A tyrosine on one of the target's helices marks this site, with phenylalanine, isoleucine and histidine side chains nearby and an arginine toward one end. The target is a BTB domain-containing protein from the fungal family Pleosporaceae, and the sequence may be just one domain of it. All structures and binding effects here are computed, and none is measured.

Target sequence: MNLHEKGDVEVQIQQSRFFISSSVMSETSPEFKKLFTTQSGTLRKSIELPDEDPEAFYLVCQSAHGSFIPQSHISLQTLVNMADAIQRYKIPTTSRVHHTVAYSFITQTLRPETISTPKLLMLIRVAKVLGHTPNTTPTSSFLE

Starting binder: MSEEIKELLKVLQKESEEGQEYFKGEIKEIEEQGGPEEEKEMVEKILKEVEEKLAYVKRKMAQ

In silico complex, binder last:
């Protein structure tokens, strides 16, 4: 599977394999640049991410590559997993990925009075991630 | 109302407002770069939905 016509890195997550653009992902966050590059600065052509959720990571990549994702395709659990990826990879508020997750969060939250307690807790988790995402790519430390 | 729900509502409004500005910026970039009309139409649809949701969020928070 190829997310982009000019993909140069193969990502394998469990049984899912897809190609992505290292430059697109590195522009999304420097944590992706670190993920795709050896210590000597050479691009990795293939990586395994066995602990990622394949659906959520695929949608993060798809959004980073400029695709628009229909909101009916994002379950609440997938939304939580995408928010967790924002936090893990320090994806900034300037990224389309952030706004894709935010749009899904808004869409799924519009009926809070009918949402079960477990689903409400999941939305609160997403809100905490979105509310604490920095506006710029984070540096390695914040010391006062 | 619990502090967690208050936080959720604040984030909901903030993200709706920031989403509106973000997608307006995307439309402007597509127009300036002469990008595909199909991409512009997709972003315009998203912007319209965000604007409708923001209006709804503001009404809910005023209650």
């Amino acid at each position: 599977m190829n997310l982009h016509e000019k993909g140069d890195v193969e990502v394998q997550i469990q049984q899912s394999r897809f190609f992505i653009s290292s430059s697109v992902m590195s522009e999304t966050s420097p944590e992706f640049k670190k993920l795709f590059t050896t210590q000597s600065g050479t691009l990795r052509k293939s990586i395994e991410l066995p602990d990622e959720d394949p659906e959520a990571f695929y949608l993060v990549c798809q959004s980073a590559h400029g695709s628009f994702i229909p909101q009916s395709h994002i379950s609440l659990q997938t939304l939580v997993n995408m928010a967790d990826a924002i936090q893990r990879y320090k994806i900034p508020t300037t990224s389309r990925v952030h706004h894709t997750v935010a749009y899904s969060f808004i869409t799924q939250t519009l009926r809070p009075e009918t949402i079960s307690t477990p689903k409400l807790l999941m939305l609160i988790r997403v809100a905490k991630v979105l509310g604490h995402t920095p506006n710029t790519t984070p540096t390695s430390s914040f010391l006062e | 109302m619990s502090e967690e729900i208050k936080e959720l509502l604040k984030v909901l409004q903030k993200e709706s407002e920031e989403g509106q500005e973000y997608f307006k910026g995307e439309i402007k970039e597509i127009e300036e770069q002469g990008g595909p009309e199909e991409e512009k139409e997709m972003v315009e649809k998203i912007l319209k939905e965000v604007e409708e949701k923001l209006a709804y969020v503001k009404r809910k928070m005023a209650q």

The binder has 63 residues, so any higher residue number belongs to the target. Its first helix lays Leu8, Val11 and Leu12 against the target's Phe105, while its second sets Ile46, Glu49 and Val50 around Tyr103. Each variant makes two swaps in the working design, the best binder so far, which is initially the starting sequence.

## Variant 1: positions 8 and 16

Carrying Leu8 to Trp and Ser16 to Ile, the modelled complex appears far less stable than the working design's. Leu8 sits against the target's Phe105, Leu123 and Ile124, while Ser16 only grazes Ile106. The variant has no reliable pose, but tryptophan may be too bulky for the leucine's place.

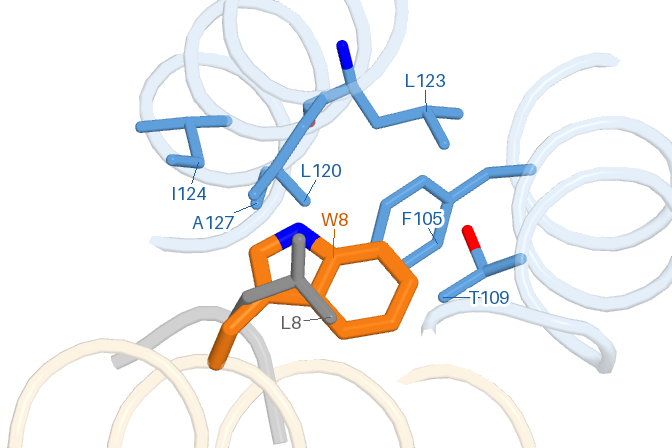
Leu8 to Trp, overlaid on the earlier pose near Phe105, Leu123 and Ile124, with the old side chain gray, the new one orange and target residues blue. Throughout, dashed lines are the polar contacts of just the one model drawn; the discussion ignores those that don't recur across predictions.

## Variant 2: positions 15 and 57

With Glu15 to Asp and Val57 to Leu, the variant is predicted to be much the weaker binder. Glu15 hydrogen-bonds to the target's His98 and lies along Ala102 and Leu130; Val57 just brushes Leu110. No dependable pose emerges. The shorter aspartate might hold its charge too close to nonpolar surface.

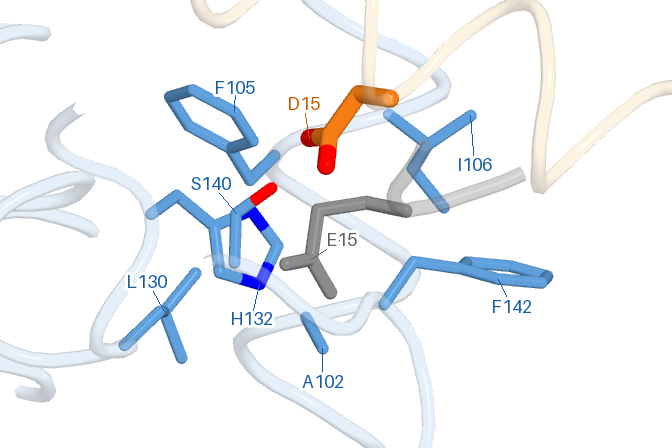
Glu15 to Asp beside the target's Ala102, Phe105, Ile106 and Leu130.

## Variant 3: positions 26 and 39

The Glu26 to Gln, Glu39 to Met variant, modelled with the target, seems a far weaker binder. Glu26's salt bridge to the target's Arg96 disappears, and position 39 makes no lasting contact either way. The pose shifts, parting Tyr22 from Arg96 and Tyr56 from Leu110. Neither swap can be blamed alone.

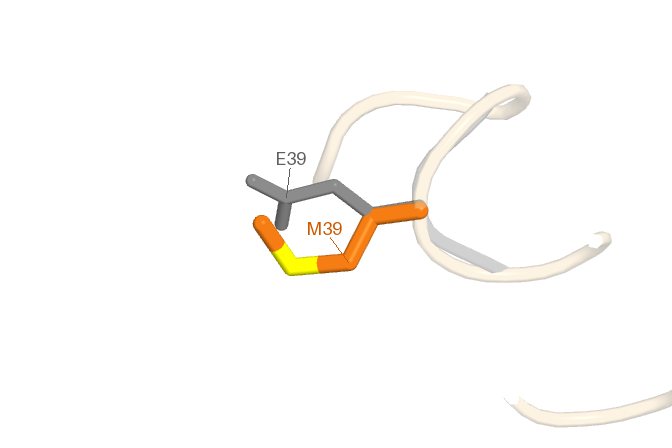
Glu39 to Met, with the old binder overlaid on the new pose and no target residue near enough to draw.

## Variant 4: positions 8 and 16

The predicted affinity with Leu8 to Phe and Ser16 to Val comes out behind the working design's. Phe8 keeps the leucine's partners and adds Thr109 and Ala127, and Val16 rests on Ile106. However, Glu4 leaves Ile124 and Glu15 stops packing against His98, so the added bulk may unseat the helix.

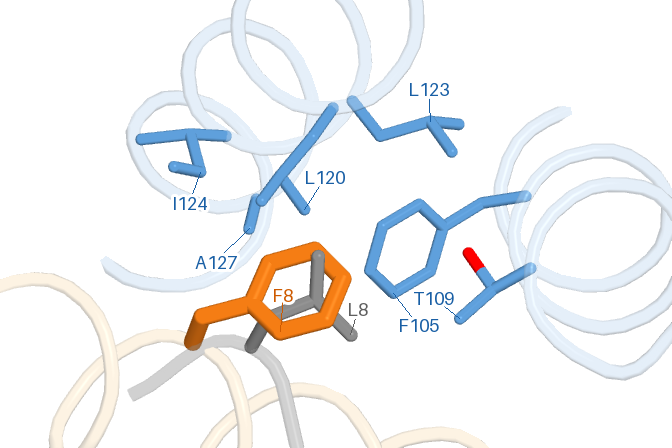
Leu8 to Phe among the target's Phe105, Thr109, Leu123, Ile124 and Ala127.

## Variant 5: positions 18 and 22

The Glu18 to Met, Tyr22 to Thr variant is expected to lose much of its affinity. Position 18 trades a glancing contact with the target's His99 for equally faint ones with Thr93 and Asn135. Thr22 keeps His99 but loses Arg96, plausibly for lack of the ring's reach. New contacts from Tyr56 to Pro112 and Glu113 apparently do not compensate.

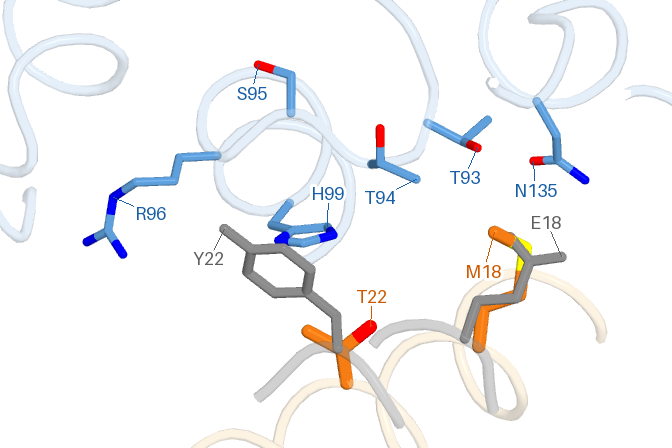
Tyr22 to Thr and Glu18 to Met near the target's Thr93, Arg96, His99 and Asn135.

## Variant 6: positions 19 and 53

Gly19 to Leu with Lys53 to Leu makes a far poorer predicted binder. Gly19 skims the target's His99, and Lys53 stretches over Ile106, Thr107 and Leu110. With no trustworthy pose, crowding at 19 and loss of the lysine's long, polar-tipped chain both remain possible causes.

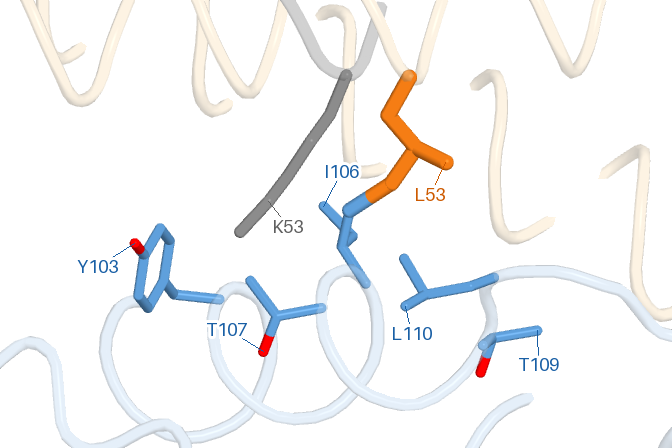
Lys53 to Leu beside the target's Ile106, Thr107 and Leu110.

## Variant 7: positions 8 and 23

Carrying Leu8 to Gly and Phe23 to Met, the complex appears much less stable in the prediction. No pose is reliable. Glycine removes the side chain that meets Phe105 and tends to loosen helices, while methionine replaces the ring that lies on His99.

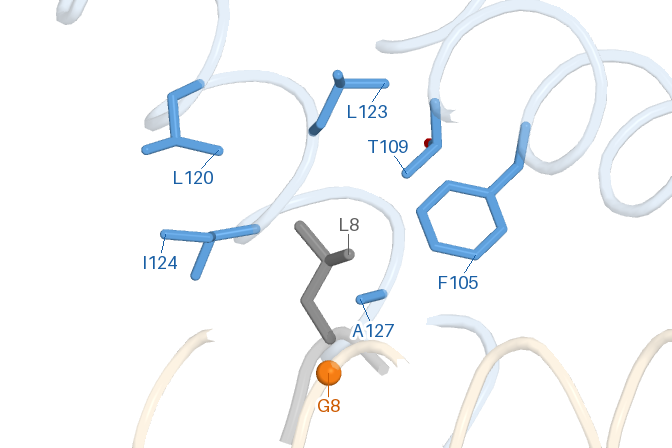
Leu8 to Gly, overlaid on the earlier pose near the target's Phe105, Leu123 and Ile124.

## Variant 8: positions 26 and 39

Against the working design, the Glu26 to His, Glu39 to Leu variant is predicted to be far weaker. Histidine gives up the negative charge facing Arg96, and Glu39 has no steady target partner to lose. Without a credible pose, the size of the drop is unexplained.

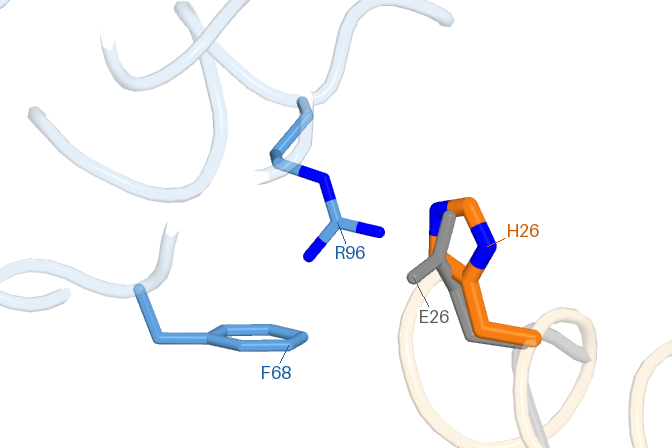
Glu26 to His, overlaid on the earlier pose near the target's Phe68 and Arg96.

## Variant 9: positions 16 and 39

Modelled with the target, the Ser16 to Pro, Glu39 to Ile variant seems a much weaker binder. Neither original residue makes much contact, and the new pose is uncertain. Proline may disrupt the first helix, although every variant so far that replaces Glu39 has also fared badly.

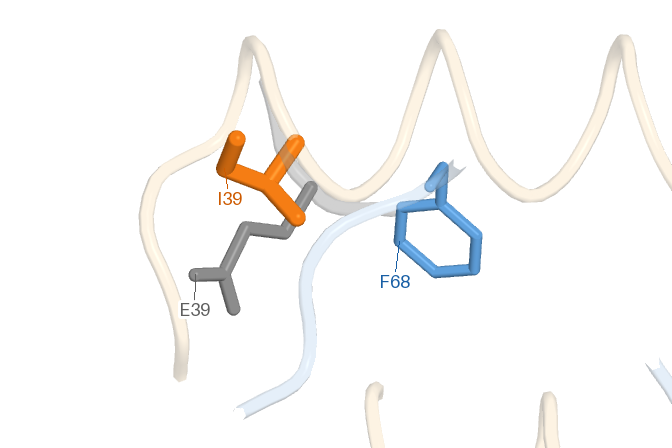
Glu39 to Ile, overlaid on the earlier pose near the target's Phe68.

## Variant 10: positions 8 and 15

With Leu8 to Asp and Glu15 to Asp, computed affinity falls far behind. No convincing pose is found. Short, charged side chains would face the target's Phe105 and Leu123 at one position and Ala102 and Leu130 at the other, probably shedding water with little in return.

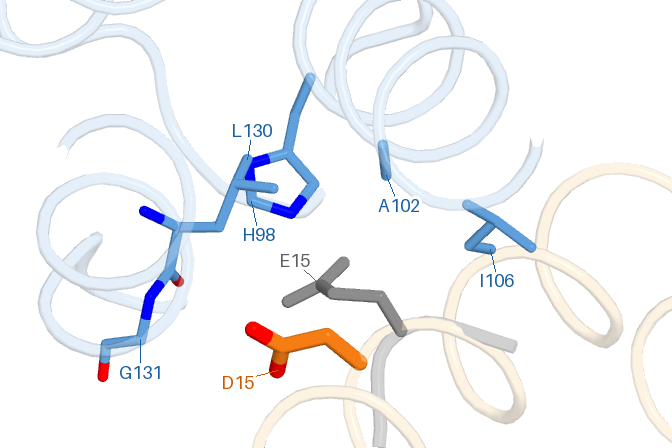
Glu15 to Asp, overlaid on the earlier pose near the target's His98, Ala102 and Leu130.

## Variant 11: positions 11 and 43

The Val11 to Trp, Val43 to Ile variant is expected to lose affinity heavily. Val11 fits against the target's Phe105 and Ala127, while Val43 hardly reaches Phe68. The pose is unresolved, but tryptophan is the larger change and may not fit.

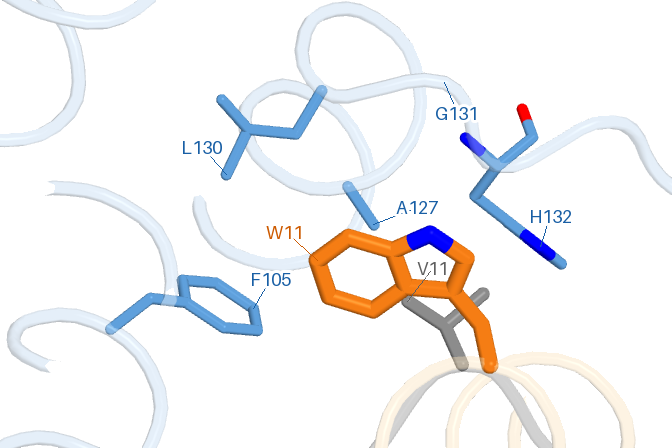
Val11 to Trp beside the target's Phe105, Ala127 and Leu130.

## Variant 12: positions 19 and 26

Gly19 to Ala with Glu26 to Arg gives a much poorer binder in the model. Again no pose can be trusted. Arg26 could repel its intended neighbour Arg96, and even a methyl group at 19 might crowd His99.

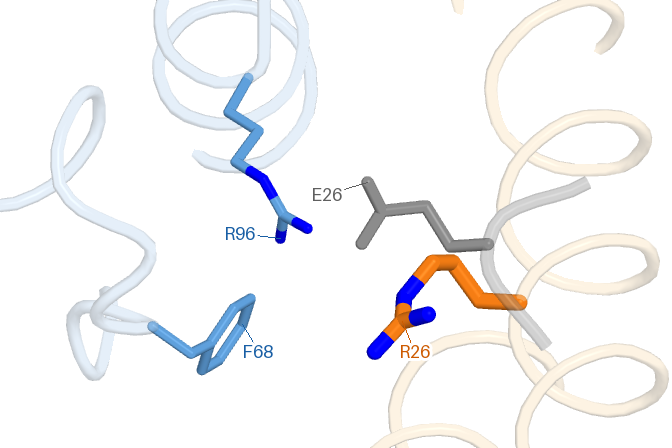
Glu26 to Arg near the target's Phe68 and Arg96.

## Variant 13: positions 22 and 53

Carrying Tyr22 to Trp and Lys53 to Glu, the modelled complex appears far less stable. Trp22 stays on the target's His99 but loses Arg96, and Glu53 keeps Ile106 and Leu110 but loses Thr107. Glu15 also lets go of His98. An acid may be a poor match for the backbone carbonyls at the end of the target helix near position 53.

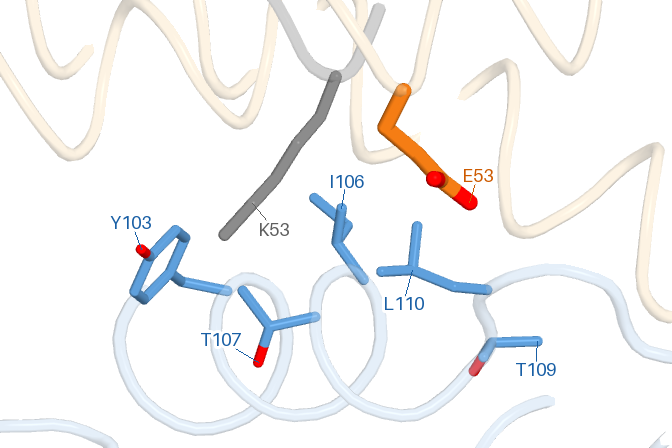
Lys53 to Glu beside the target's Ile106, Thr107 and Leu110.

## Variant 14: positions 4 and 46

The Glu4 to Lys, Ile46 to Met variant is predicted to be the stronger binder, and it becomes the working design. Lys4 rests on the target's Ile124 as the glutamate did. Met46 keeps Tyr103 but, in this pose, leaves Phe68. Elsewhere Leu8 gains Pro112, Glu26 gains Phe68 and Lys53 hydrogen-bonds to the Thr109 backbone, while Lys53 and Tyr56 stop packing on Leu110. Flexible methionine may let the helices settle better, though the swaps share the credit.

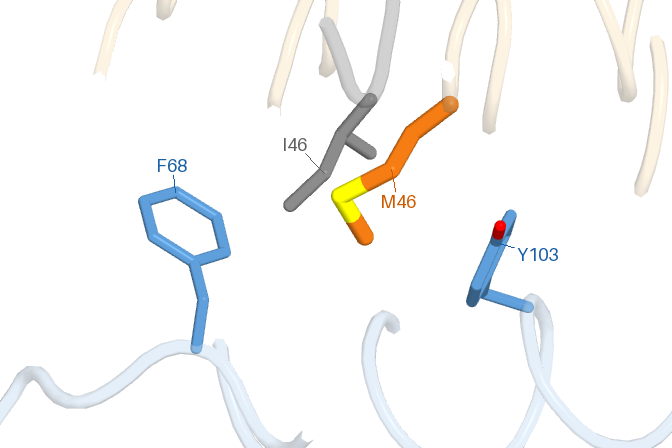
Ile46 to Met beside the target's Phe68 and Tyr103.

## Variant 15: positions 8 and 22

The Leu8 to Pro, Tyr22 to Phe variant seems a far weaker binder when modelled, and it has no dependable pose. Leu8 in the working design spans Phe105, Thr109, Pro112, Leu123 and Ile124. Proline likely costs both that packing and helix regularity, whereas phenylalanine merely removes a hydroxyl from the ring facing His99.

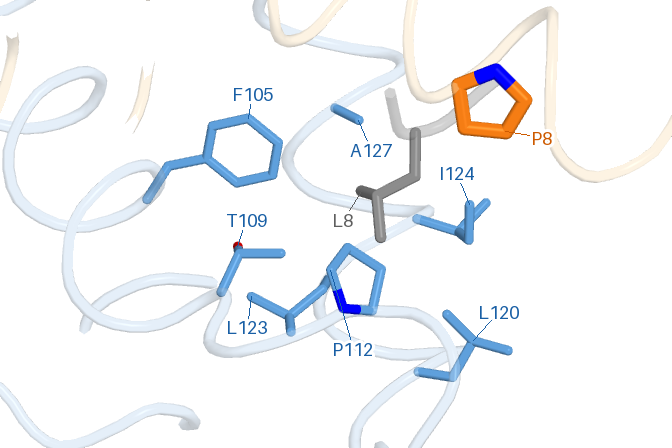
Leu8 to Pro, overlaid on the earlier pose near the target's Phe105, Pro112, Leu123 and Ile124.

## Variant 16: positions 15 and 18

With Glu15 to Leu and Glu18 to Ser, predicted affinity comes out ahead, and both swaps join Lys4 and Met46 in the working design. Leu15 gives up the hydrogen bond to His98, keeps Ala102, Ile106 and Leu130, and adds Phe105. Ser18 only brushes His99. Leu8 slips off Ile124 and Val11 off Phe105. A nonpolar side chain probably suits this greasy patch better than either acid, although Ser18 may contribute.

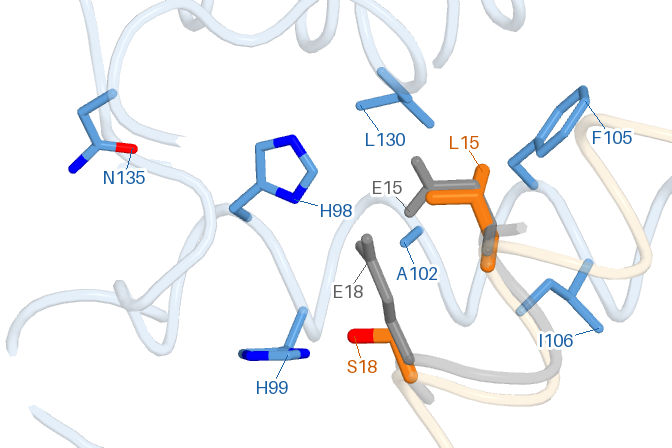
Glu15 to Leu and Glu18 to Ser near the target's His99, Ala102, Phe105, Ile106 and Leu130.

## Variant 17: positions 26 and 60

The Glu26 to Gln, Lys60 to Ala variant is expected to roughly keep the affinity of the working design, which stays unchanged. Salt bridges from Glu26 to Arg96 and from Lys60 to Glu113 both vanish, and Glu49 stops packing on Tyr103. These bridges seem to add little here, perhaps because water competes for them. That also cautions against blaming variant 3 on Gln26 alone.

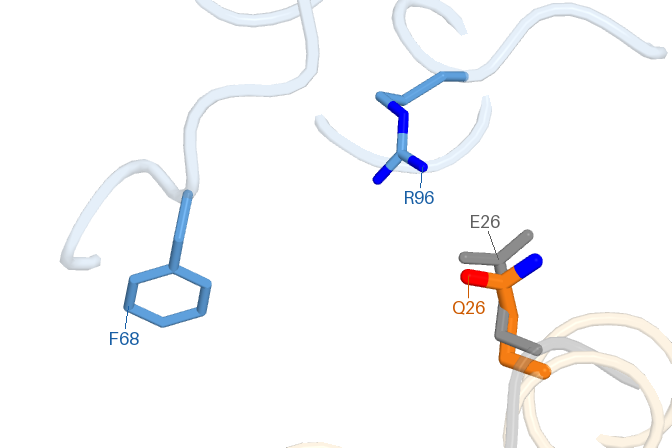
Glu26 to Gln near the target's Phe68 and Arg96.

## Variant 18: positions 46 and 53

Met46 to Phe with Lys53 to Val makes a poorer predicted binder. Met46, by now touching both Phe68 and Tyr103, gives way to a ring that keeps Tyr103 but trades Phe68 for Ile69 and Pro70. Val53 lies on Ile106 and Leu110 but cannot make the lysine's hydrogen bonds to the backbone of Ile106, Thr109 and Leu110. Losing them is a plausible cause, and Leu15 also leaves Ala102.

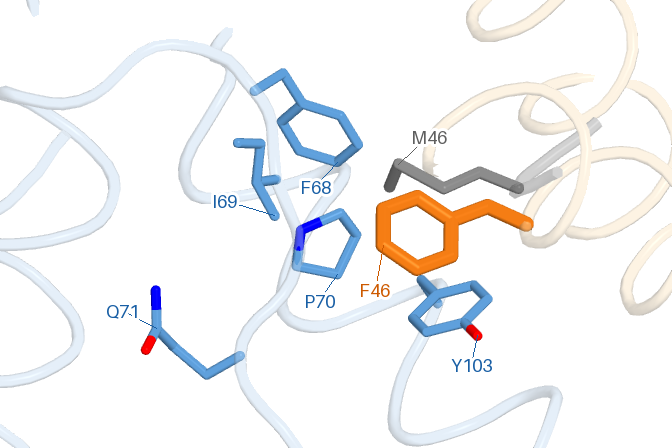
Met46 to Phe among the target's Phe68, Ile69, Pro70 and Tyr103.

## Variant 19: positions 7 and 22

Carrying Glu7 to Lys and Tyr22 to His, the computed complex appears less stable than the working design's. Position 7 has no steady contact before or after, and His22 stays on His99, so local contacts explain little. Farther off, Ile5 loses Pro112, Leu15 loses Ala102, and Lys53 loses its hydrogen bond to Leu110.

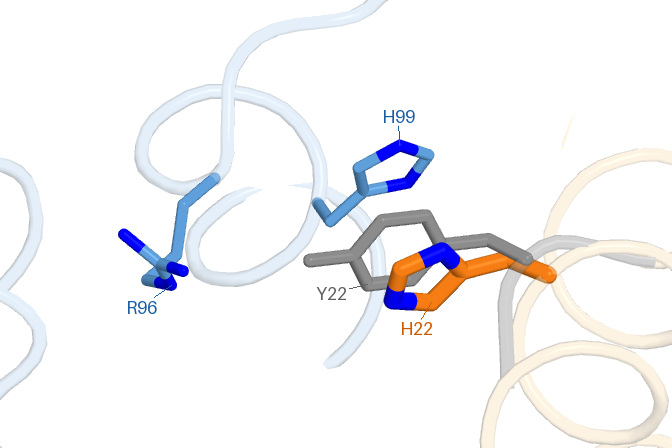
Tyr22 to His beside the target's Arg96 and His99.

## The resulting design

The best design is variant 16, which carries Glu4 to Lys, Glu15 to Leu, Glu18 to Ser and Ile46 to Met. It is predicted to bind far better than the start, with a confidently modelled interface.

Final binder: MSEKIKELLKVLQKLSESGQEYFKGEIKEIEEQGGPEEEKEMVEKMLKEVEEKLAYVKRKMAQ

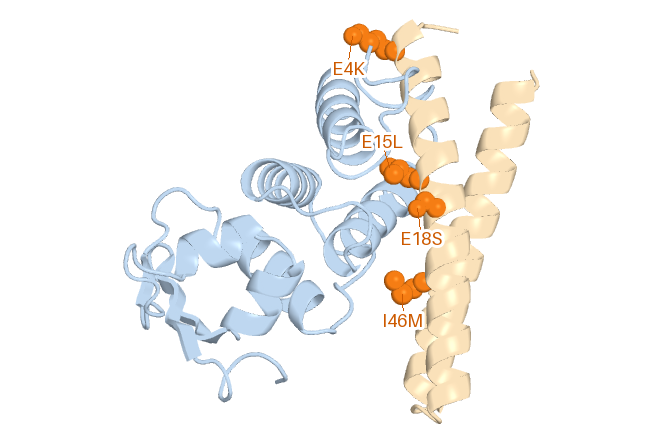
The whole final complex, with the target pale blue, the binder pale orange and the side chains that differ from the start as orange spheres.

## What this target wants

The predictions favor medium-sized aliphatic side chains along the first helix: Leu8, Leu12 and Leu15 around the target's Phe105, with Val11 against Ala127. They also favor keeping Gly19 and Tyr22 by His99. On the second helix, Met46, Glu49 and Val50 surround Tyr103, with Met42 and Met46 on Phe68. Lys53 supplies a long, positively charged donor for the backbone of Ile106, Thr109 and Leu110, and Tyr56 meets Arg111, Pro112 and Glu113. The salt bridges from Glu26 and Lys60 look dispensable in this design.

The predictions argue against aromatic bulk at 8 or 11, glycine or aspartate at 8, aspartate at 15, proline within the first helix, and replacing Lys53. Because swaps always come in pairs, each single-position preference is an inference, best supported where several variants agree, as at 8, 22 and 53.